Client: The target is a group I intron-associated PD-(D/E)XK endonuclease from Paenibacillus.

Target sequence: MASESSNIGTHSELRVATALLANGYEVSKPFAPEVYDLSVRDPRNGEHFRVQVKTARYRERENRQPAWVIDARKSNGEAYTPEEAEYIAGVTEDGVYLIPNTGQIEYWARPDLIDSKWTRVEEAYQRQV

Starting nanobody, numbered sequentially like the target: EVQLQASGGGLVQAGGSLRLSCAASGSLSGAKSVAWYRQSPGKERELVAKSELAFRIYADSVKGRFTISNDAAKNTVDLQMNSLKPEDTAVYYCNANLGPLGNPDGPPEDVWGQGTQVTVSS

This is the structural model for those sequences.
């Protein structure tokens, strides 16, 4: 039986997959467990990339504005390497974001700066006019 | 700190091709975006092509003719320009938005290269 934290993580993963589909990407999930969550292909140019999905946490900070934080630690405490996943996807209540994986254990963005620091993936289907 | 250098400009006949290259002094693999802009005399600088993570964005006037590509191994961002028209004549600039590479509490950080002149004759 899935725990609440497992359901939240799965919900975030589905949000990221849905957002990528809405932007014209092909999205796959490995049948067997892998270090990354999603394998993504852009059919427009044939590029592939892998995504590790994280649910961001809202963090109060002493003497500073609050921020969204993505904890990109594996269970062994190490960061995901860029060779394991090219991008980290962060899910906040404000949206879905992609971040280049630079091998950091945490990624931070203030809510008022998040769109300038991270790349928003629009969740609504991107209809051509 | 990353510095950008644009090259590949020149004079070309209408219908011809040029390839611009933007070399970075350090890694761009963590940048939010890299882009090419252009500026004609008396006009504002305008976006030509942007590579934002996995997204590729082009100005309507260049779609189907220009292609932006990244070479992470060489830290370059190239702009292949085909079917050139006289109205493509401009100084071309490359830009990188550092995004997550910048201070998480600081303003957006952009890096600009020096311009390279592209002149398309009829």
């Amino acid at each position: 039986m899935a725990s609440e934290s497992s359901n939240i993580g799965t919900h975030s993963e589905l949000r990221v997959a849905t957002a990528l589909l809405a932007n014209g990407y092909e999205v796959s999930k490995p049948f067997a467990p892998e270090v990354y969550d999603l394998s993504v292909r852009d059919p427009r140019n044939g590029e592939h990339f892998r995504v590790q999905v994280k649910t961001a946490r809202y963090r109060e900070r002493e003497n500073r504005q609050p921020a969204w934080v993505i904890d990109a630690r594996k269970s062994n405490g190490e960061a995901y390497t860029p060779e394991e996943a090219e991008y980290i996807a962060g899910v906040t209540e404000d949206g879905v974001y992609l971040i280049p994986n630079t091998g950091q254990i945490e990624y931070w963005a203030r809510p008022d700066l998040i769109d300038s620091k991270w790349t928003r993936v629009e969740e609504a289907y991107q209809r051509q006019v | 700190e990353v510095q950008l250098q644009a090259s590949g400009g020149g004079l070309v006949q209408a219908g011809g091709s040029l390839r611009l290259s933007c070399a970075a002094s350090g890694s761009l693999s963590g940048a939010k975006s890299v882009a090419w802009y252009r500026q004609s005399p008396g006009k504002e600088r305008e976006l030509v092509a942007k590579s934002e993570l996995a997204f590729r964005i082009y100005a309507d006037s260049v779609k189907g003719r220009f292609t932006i590509s990244n070479d992470a191994a060489k830290n370059t961002v190239d702009l292949q320009m085909n079917s050139l028209k006289p109205e493509d004549t401009a100084v071309y600039y490359c830009n990188a938005n550092l995004g997550p590479l910048g201070n998480p509490d600081g303003p957006p950080e952009d890096v600009w290269g020096q311009g390279t002149q592209v002149t398309v004759s009829s």

Consultant: All structures and binding effects here are predictions from modelled interfaces, not measurements.

Client: What consequence does p.Asn103Asp in the nanobody have for binding?

Consultant: Binding is predicted to become stronger. Binder residue 103, in CDR3, hydrogen bonds through its backbone to target Lys117 both before and after, so the contacts don't explain the gain. A negative charge may suit the basic target residues nearby, Lys117 and Arg64, but that is an inference. The swap is carried forward.

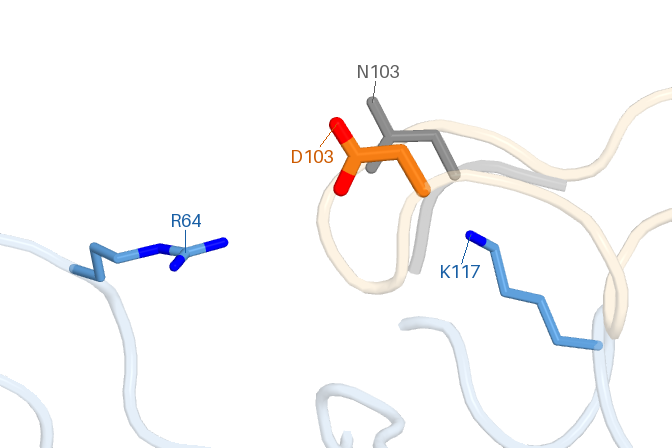
The p.Asn103Asp swap near target Arg64 and Lys117, with the old side chain gray, the new one orange and target residues blue. Here and below, any dashes link polar atoms that lie close in one sampled model; the discussion ignores those that don't recur across predictions.

Client: Suppose I say p.Lys32Glu would impair recognition of the target. True?

Consultant: True, predicted recognition is severely impaired. Binder Lys32, in CDR1, hydrogen bonds to the backbone of target Asp115, Ser116 and Trp118 and lies against Ser116, Lys117 and Trp118. A lysine's amino group can donate hydrogen bonds to backbone carbonyls, which a carboxylate cannot do. The nanobody adopts a different pose, with Glu32 forming salt bridges to target Arg59 and Arg61 and touching Trp108. Those pairings apparently don't replace the original anchor, so Lys32 stays.

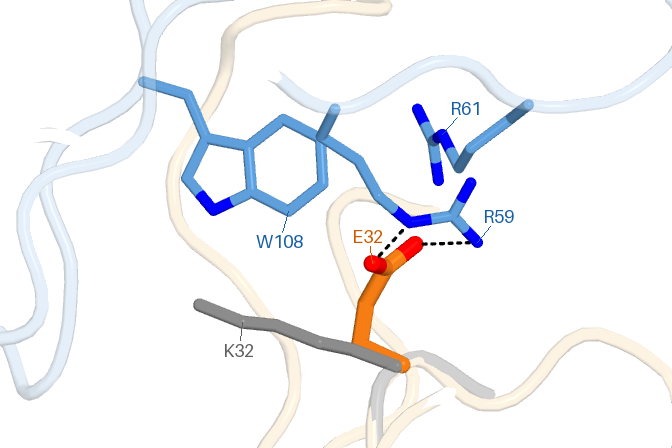
The p.Lys32Glu swap with target Arg59, Arg61 and Trp108, the old binder laid onto the new pose.

Client: True or false: p.Leu53Gly/p.Leu101Tyr/p.Gly106Lys binds less tightly than the best design so far.

Consultant: True, it is predicted to bind less tightly. In CDR2, binder Leu53 rests on target Tyr87, Leu98, Ile99, Pro100 and Thr119, whereas glycine only grazes Tyr87. In CDR3, residue 101 goes from brushing target Thr102 to lying against Lys117, with a backbone hydrogen bond to it. Residue 106 loses its own backbone bond to Lys117 and brings a positive charge near that lysine. Lost packing or charge repulsion could be responsible, but the swaps came together, so none can be singled out. The set is dropped.

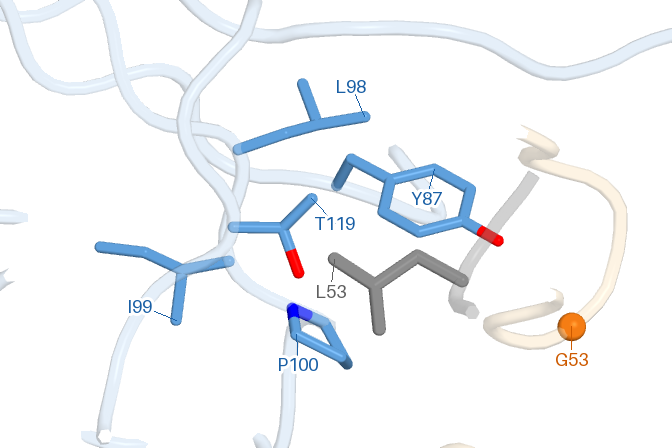
The p.Leu53Gly swap beside target Tyr87, Leu98, Ile99, Pro100 and Thr119.

Client: Does p.Ala54Pro hurt or help binding?

Consultant: It hurts, according to the prediction. Binder Ala54, in CDR2, makes backbone hydrogen bonds to target Tyr25 and Tyr87 and nestles against Phe49 and Tyr87. Proline, which has no backbone NH, keeps the bond to Tyr25 but not to Tyr87, and sits against Tyr25, Leu98 and Val121. Neighbouring binder Leu53 comes away from target Leu98 and Ile99, and binder Lys32 loses its bond to Trp118. The ring seems to fit poorly in this version of the loop, and the step isn't kept.

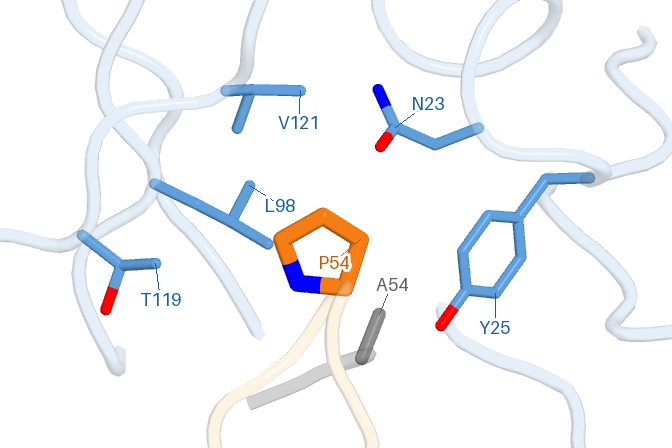
The p.Ala54Pro swap among target Asn23, Tyr25, Leu98, Thr119 and Val121, the old binder laid onto the new pose.

Client: Would p.Gly99His tighten or loosen the grip on the target?

Consultant: Neither, likely: predicted binding is about the same. Binder Gly99, in CDR3, hardly reaches target Lys117, while histidine leans on it, and binder Pro104 and Pro108 also gain contact with that lysine. However, binder Lys32 stops resting on Lys117 and Trp118, and binder Pro100 leaves the target's Pro100. The gains and losses may cancel. The best design so far is unchanged.

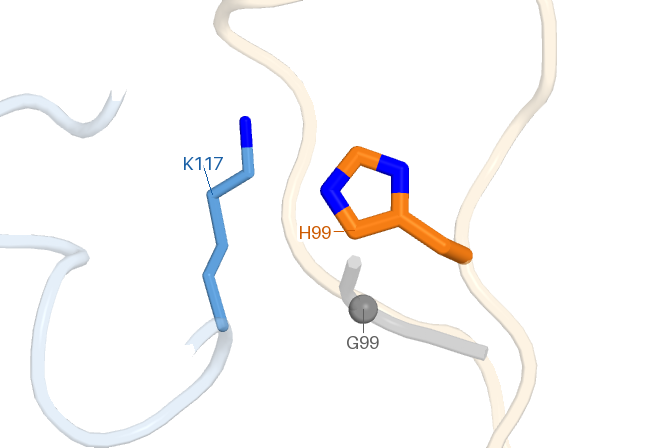
The p.Gly99His swap next to target Lys117.

Client: Evaluate p.Pro100Leu: better binder, worse binder or equivalent?

Consultant: A worse binder, as modelled. The nanobody's Pro100, in CDR3, sits against the target's Pro100 and Lys117. Leucine keeps only a glancing contact with Lys117, and a new contact between binder Ala54 and target Tyr25 doesn't compensate. Being hydrophobic is apparently not enough here if the residue ends up away from the surface. Proline stays.

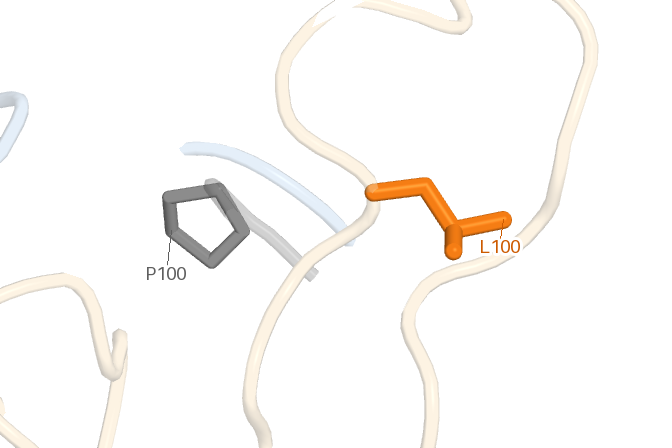
The p.Pro100Leu swap, the old binder laid onto the new pose, with no target residue close enough to be drawn.

Client: What does p.Gly102Ile do to binding?

Consultant: Predicted binding becomes much weaker. Binder Gly102 only skims target Lys117, and isoleucine only skims Gln104. Elsewhere in CDR3, Pro100 loses contact with target Lys117, and Asp105 trades packing against Arg110 for a salt bridge with it. These shifts hardly account for so large a drop. Glycine may allow a backbone turn that a branched side chain resists, and it is retained.

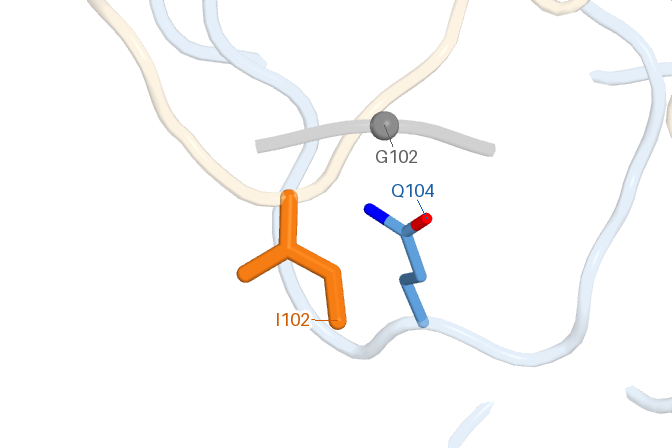
The p.Gly102Ile swap near target Gln104, the old binder laid onto the new pose.

Client: My next statement is that p.Pro100Arg would impair recognition. True?

Consultant: Not true; recognition is expected to stay about steady. Binder residue 100 gives up its packing against target Pro100 and Lys117 but makes a backbone hydrogen bond to Lys117. Binder Leu101 settles onto target Ile99 and Pro100, and binder Asp105 gains a salt bridge to Arg110. These replacements may be why arginine is tolerated where leucine is not. With no clear gain, the swap isn't adopted.

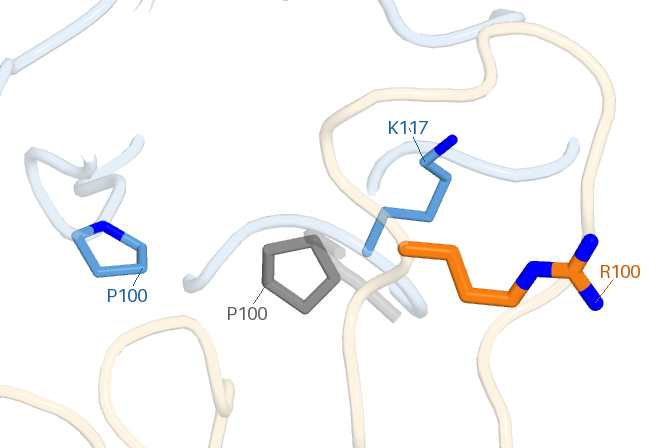
The p.Pro100Arg swap with target Pro100 and Lys117.

Client: True or false: the p.Pro104Phe variant binds less tightly than the best design so far.

Consultant: True, and by a wide predicted margin. Binder residue 104 lies against target Trp108 either way, and with phenylalanine it adds a backbone hydrogen bond to Lys117. But binder Gly106 loses its bond to Lys117, and Asp105 no longer rests on target Arg110. Proline probably holds this stretch of CDR3 in a shape that serves its neighbours, so it stays.

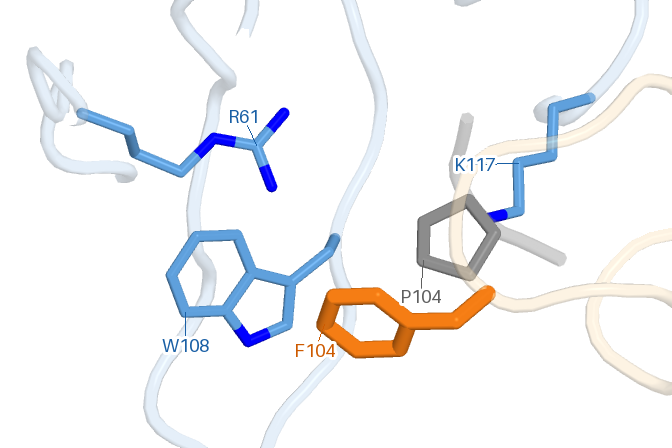
The p.Pro104Phe swap with target Arg61, Trp108 and Lys117.

Client: Say whether p.Asp105Tyr hurts or helps.

Consultant: It is predicted to hurt. Binder Asp105 reaches from CDR3 into an arginine cluster, forming salt bridges with target Arg61 and Arg64 and lying along Arg110. Tyrosine can rest on Arg64 and Trp108 but has no charge to pair with them, and binder Pro104 loses its own contact with Trp108. This basic patch seems to prefer an acid to an aromatic ring. Asp105 remains.

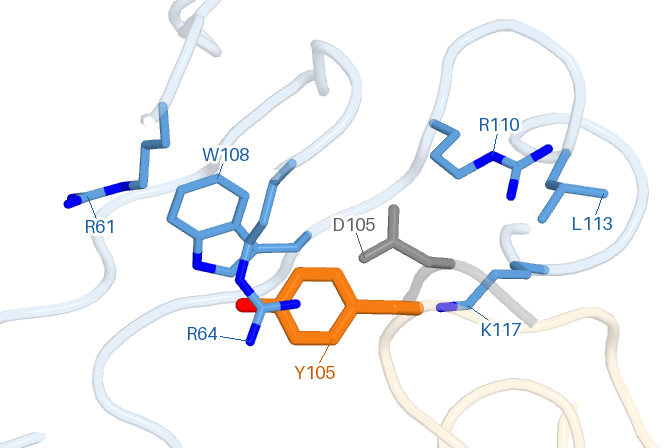
The p.Asp105Tyr swap among target Arg61, Arg64, Trp108, Arg110, Leu113 and Lys117.

Client: Would p.Leu53Gly/p.Ala54Pro/p.Leu101Tyr tighten or loosen the grip?

Consultant: Tighten it, the prediction says. Binder residue 53 gives up leucine's broad packing, but as glycine it makes a backbone hydrogen bond to target Tyr87. Binder Pro54 keeps the backbone bond to Tyr25 and fits against Tyr25, Phe49, Tyr87 and Leu98. Binder Tyr101 only brushes target Pro100 and Gln104, and binder Lys32 loses its hold on Trp118.

Each of these swaps appeared in an earlier step that fared worse, so context matters. Glycine may give proline room to settle into the aromatic patch while taking over the Tyr87 bond that proline cannot keep. No variant isolates that pair from Tyr101, though. The whole set is carried forward.

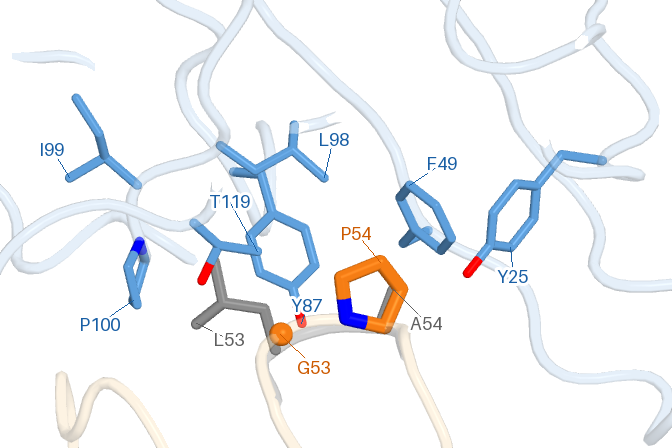
The p.Ala54Pro and p.Leu53Gly swaps against target Tyr25, Phe49, Tyr87, Leu98, Ile99, Pro100 and Thr119.

Client: Evaluate p.Gly99Pro on that design: better, worse or equivalent?

Consultant: A better binder, by prediction. In this background, neither glycine nor proline at binder position 99 has a lasting contact with the target. Further along CDR3, Pro107 comes to rest on target Leu113 and Pro108 on Lys117, while Pro104 leaves Trp108. The effect looks indirect, perhaps because proline restricts the backbone and positions the rest of the loop. This becomes the best design so far.

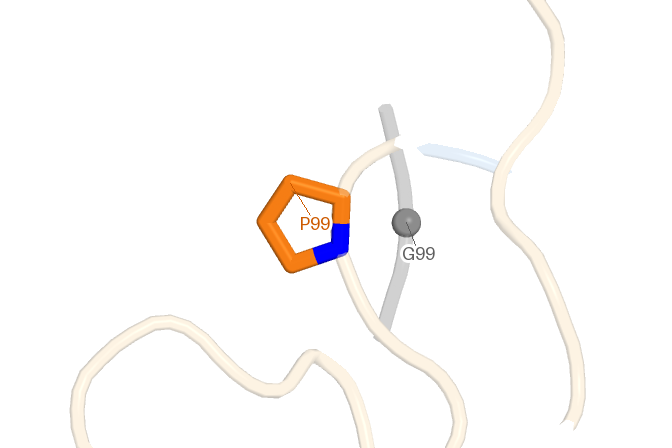
The p.Gly99Pro swap, with no target residue close enough to be drawn.

Client: What consequence does p.Pro54Val have?

Consultant: Binding is predicted to become far weaker. Binder Val54 keeps the backbone hydrogen bond to target Tyr25 and touches the same Tyr25, Phe49, Tyr87 and Leu98, so the contacts offer no explanation. Beside the flexible Gly53, proline's ring may supply a backbone shape that valine does not. Pro54 is kept.

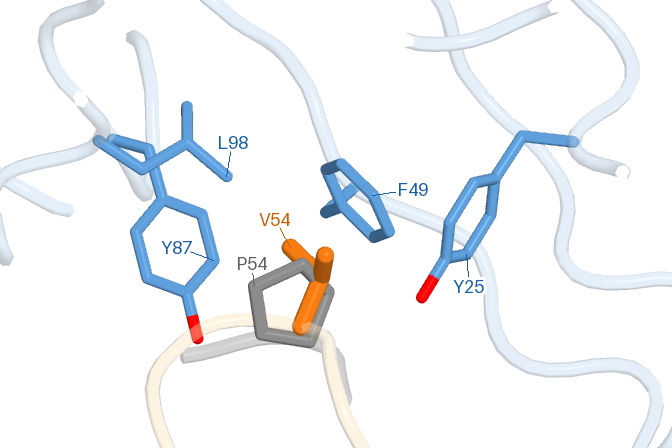
The p.Pro54Val swap against target Tyr25, Phe49, Tyr87 and Leu98.

Client: Suppose I claim p.Lys32Arg/p.Asp105Asn/p.Gly106Arg would impair recognition. True?

Consultant: True, modelled recognition is greatly impaired. Binder Arg32 still bonds to the backbone of target Asp115 and Trp118 but misses that of Ser116. Binder Asn105 loses the salt bridges to Arg61 and Arg110, hydrogen bonding to Trp108 instead. Binder Arg106 makes only faint contact with Lys117, much as glycine did, while Pro107 and Pro108 lift off target Leu113 and Ser116. Removing an acid and adding a base plausibly suits this positive surface badly, but the blame can't be divided among the swaps. None is kept.

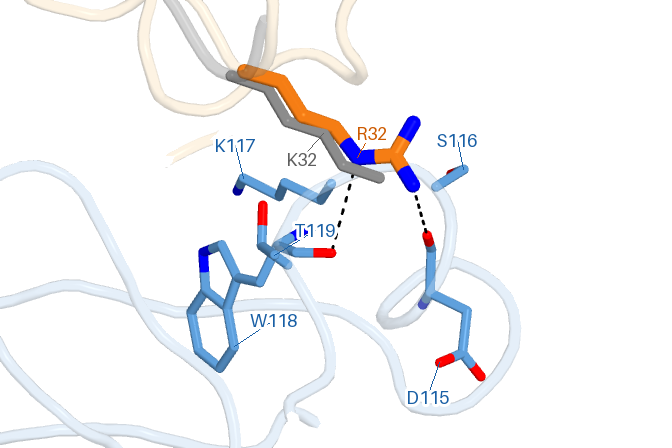
The p.Lys32Arg swap beside target Asp115, Ser116, Lys117, Trp118 and Thr119.

Client: True or false: p.Arg56Gly binds less tightly than the best design so far.

Consultant: True, much less tightly in the prediction. Binder Arg56, in CDR2, forms a salt bridge with target Glu47, and glycine leaves no stable contact there. The bridge from binder Asp105 to target Arg110 also disappears. The Glu47 pairing probably secures this edge of the interface, although a glycine could also slacken the loop. Arg56 stays.

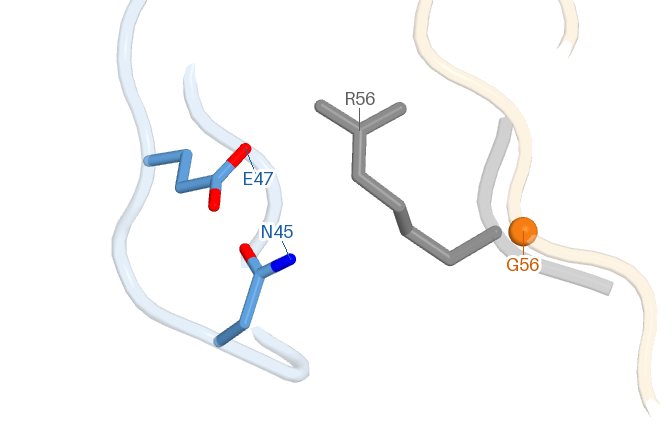
The p.Arg56Gly swap near target Asn45 and Glu47.

Client: Does p.Pro54Leu hurt or help?

Consultant: Predicted binding is hurt, though less than with valine. Binder Leu54 retains proline's contacts and also reaches target Val40, while binder Asp105 loses its salt bridge to Arg110. With both replacements falling short, proline's shape seems to matter more beside Gly53 than extra hydrophobic bulk. The swap is dropped.

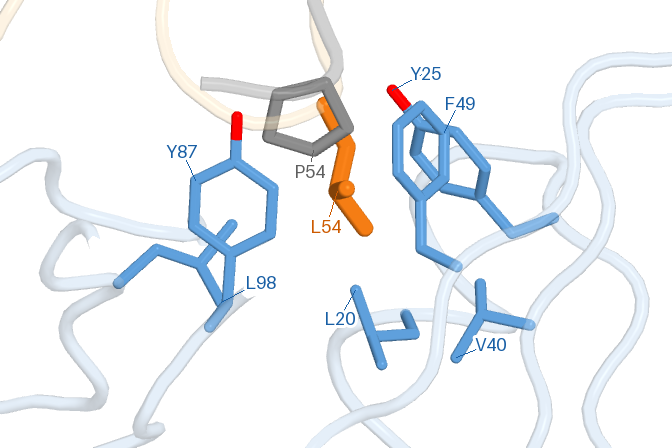
The p.Pro54Leu swap among target Leu20, Tyr25, Val40, Phe49, Tyr87 and Leu98.

Client: Would p.Ser29Tyr/p.Asp103Asn/p.Asp105Ala tighten or loosen the grip?

Consultant: Loosen it, as predicted. In CDR1, binder Ser29 scarcely meets target Pro100 and Thr102, whereas tyrosine rests on Pro82 and Thr102 and hydrogen bonds to the backbone of Asn101. Binder residue 103 has no persistent contact in either form. Binder Ala105 forfeits the salt bridges to target Arg61 and Arg110. The loss of negative charge may outweigh the tyrosine's new contacts, which would fit earlier steps, but this one doesn't separate the swaps. The set isn't adopted.

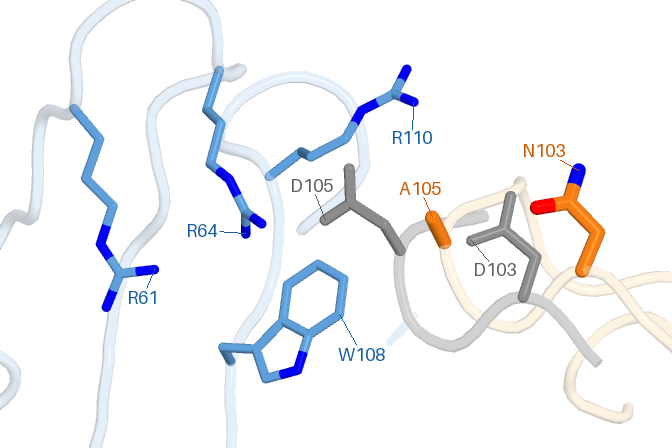
The p.Asp105Ala and p.Asp103Asn swaps near target Arg61, Arg64, Trp108 and Arg110.

Client: Which design comes out best overall?

Consultant: The one carrying p.Leu53Gly/p.Ala54Pro/p.Gly99Pro/p.Leu101Tyr/p.Asn103Asp. It is predicted to bind far better than the starting nanobody, and its modelled interface is confident.

Its sequence is: EVQLQASGGGLVQAGGSLRLSCAASGSLSGAKSVAWYRQSPGKERELVAKSEGPFRIYADSVKGRFTISNDAAKNTVDLQMNSLKPEDTAVYYCNANLPPYGDPDGPPEDVWGQGTQVTVSS

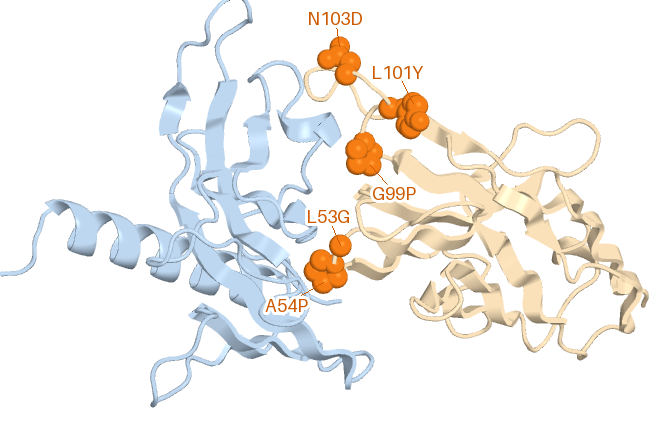
The whole final complex, with the target pale blue, the binder pale orange and side chains that differ from the start as orange spheres.

Client: So what does this target want from a binder?

Consultant: The predictions favor a lysine at binder position 32, donating hydrogen bonds to the backbone of target Asp115, Ser116 and Trp118. In CDR2 they favor Gly53 and Pro54, adopted together with CDR3's Tyr101, fitting the patch of target Tyr25, Phe49, Tyr87 and Leu98. They also favor a positive Arg56 opposite target Glu47. Binder Glu52 hydrogen bonds to target Thr119, and Phe55 covers Asn23, Tyr25, Thr119 and Val121, though neither was varied.

In CDR3 they favor negative charge: Asp105 against target Arg61 and Arg110, and Asp103 nearby. They also favor residues that appear to shape the loop, namely Pro99, Gly102 and Pro104, with Pro107 and Pro108 lying on target Leu113, Ser116 and Lys117.

They count against an acid at binder position 32, stripping the charge from 56 or 105, leucine at 100, and bulky replacements at 102 or 104. At 54, avoid introducing proline alone beside Leu53, or replacing it with valine or leucine once Gly53 is present. Added contacts alone don't guarantee better predicted binding here; matching charge and loop shape appear to matter more.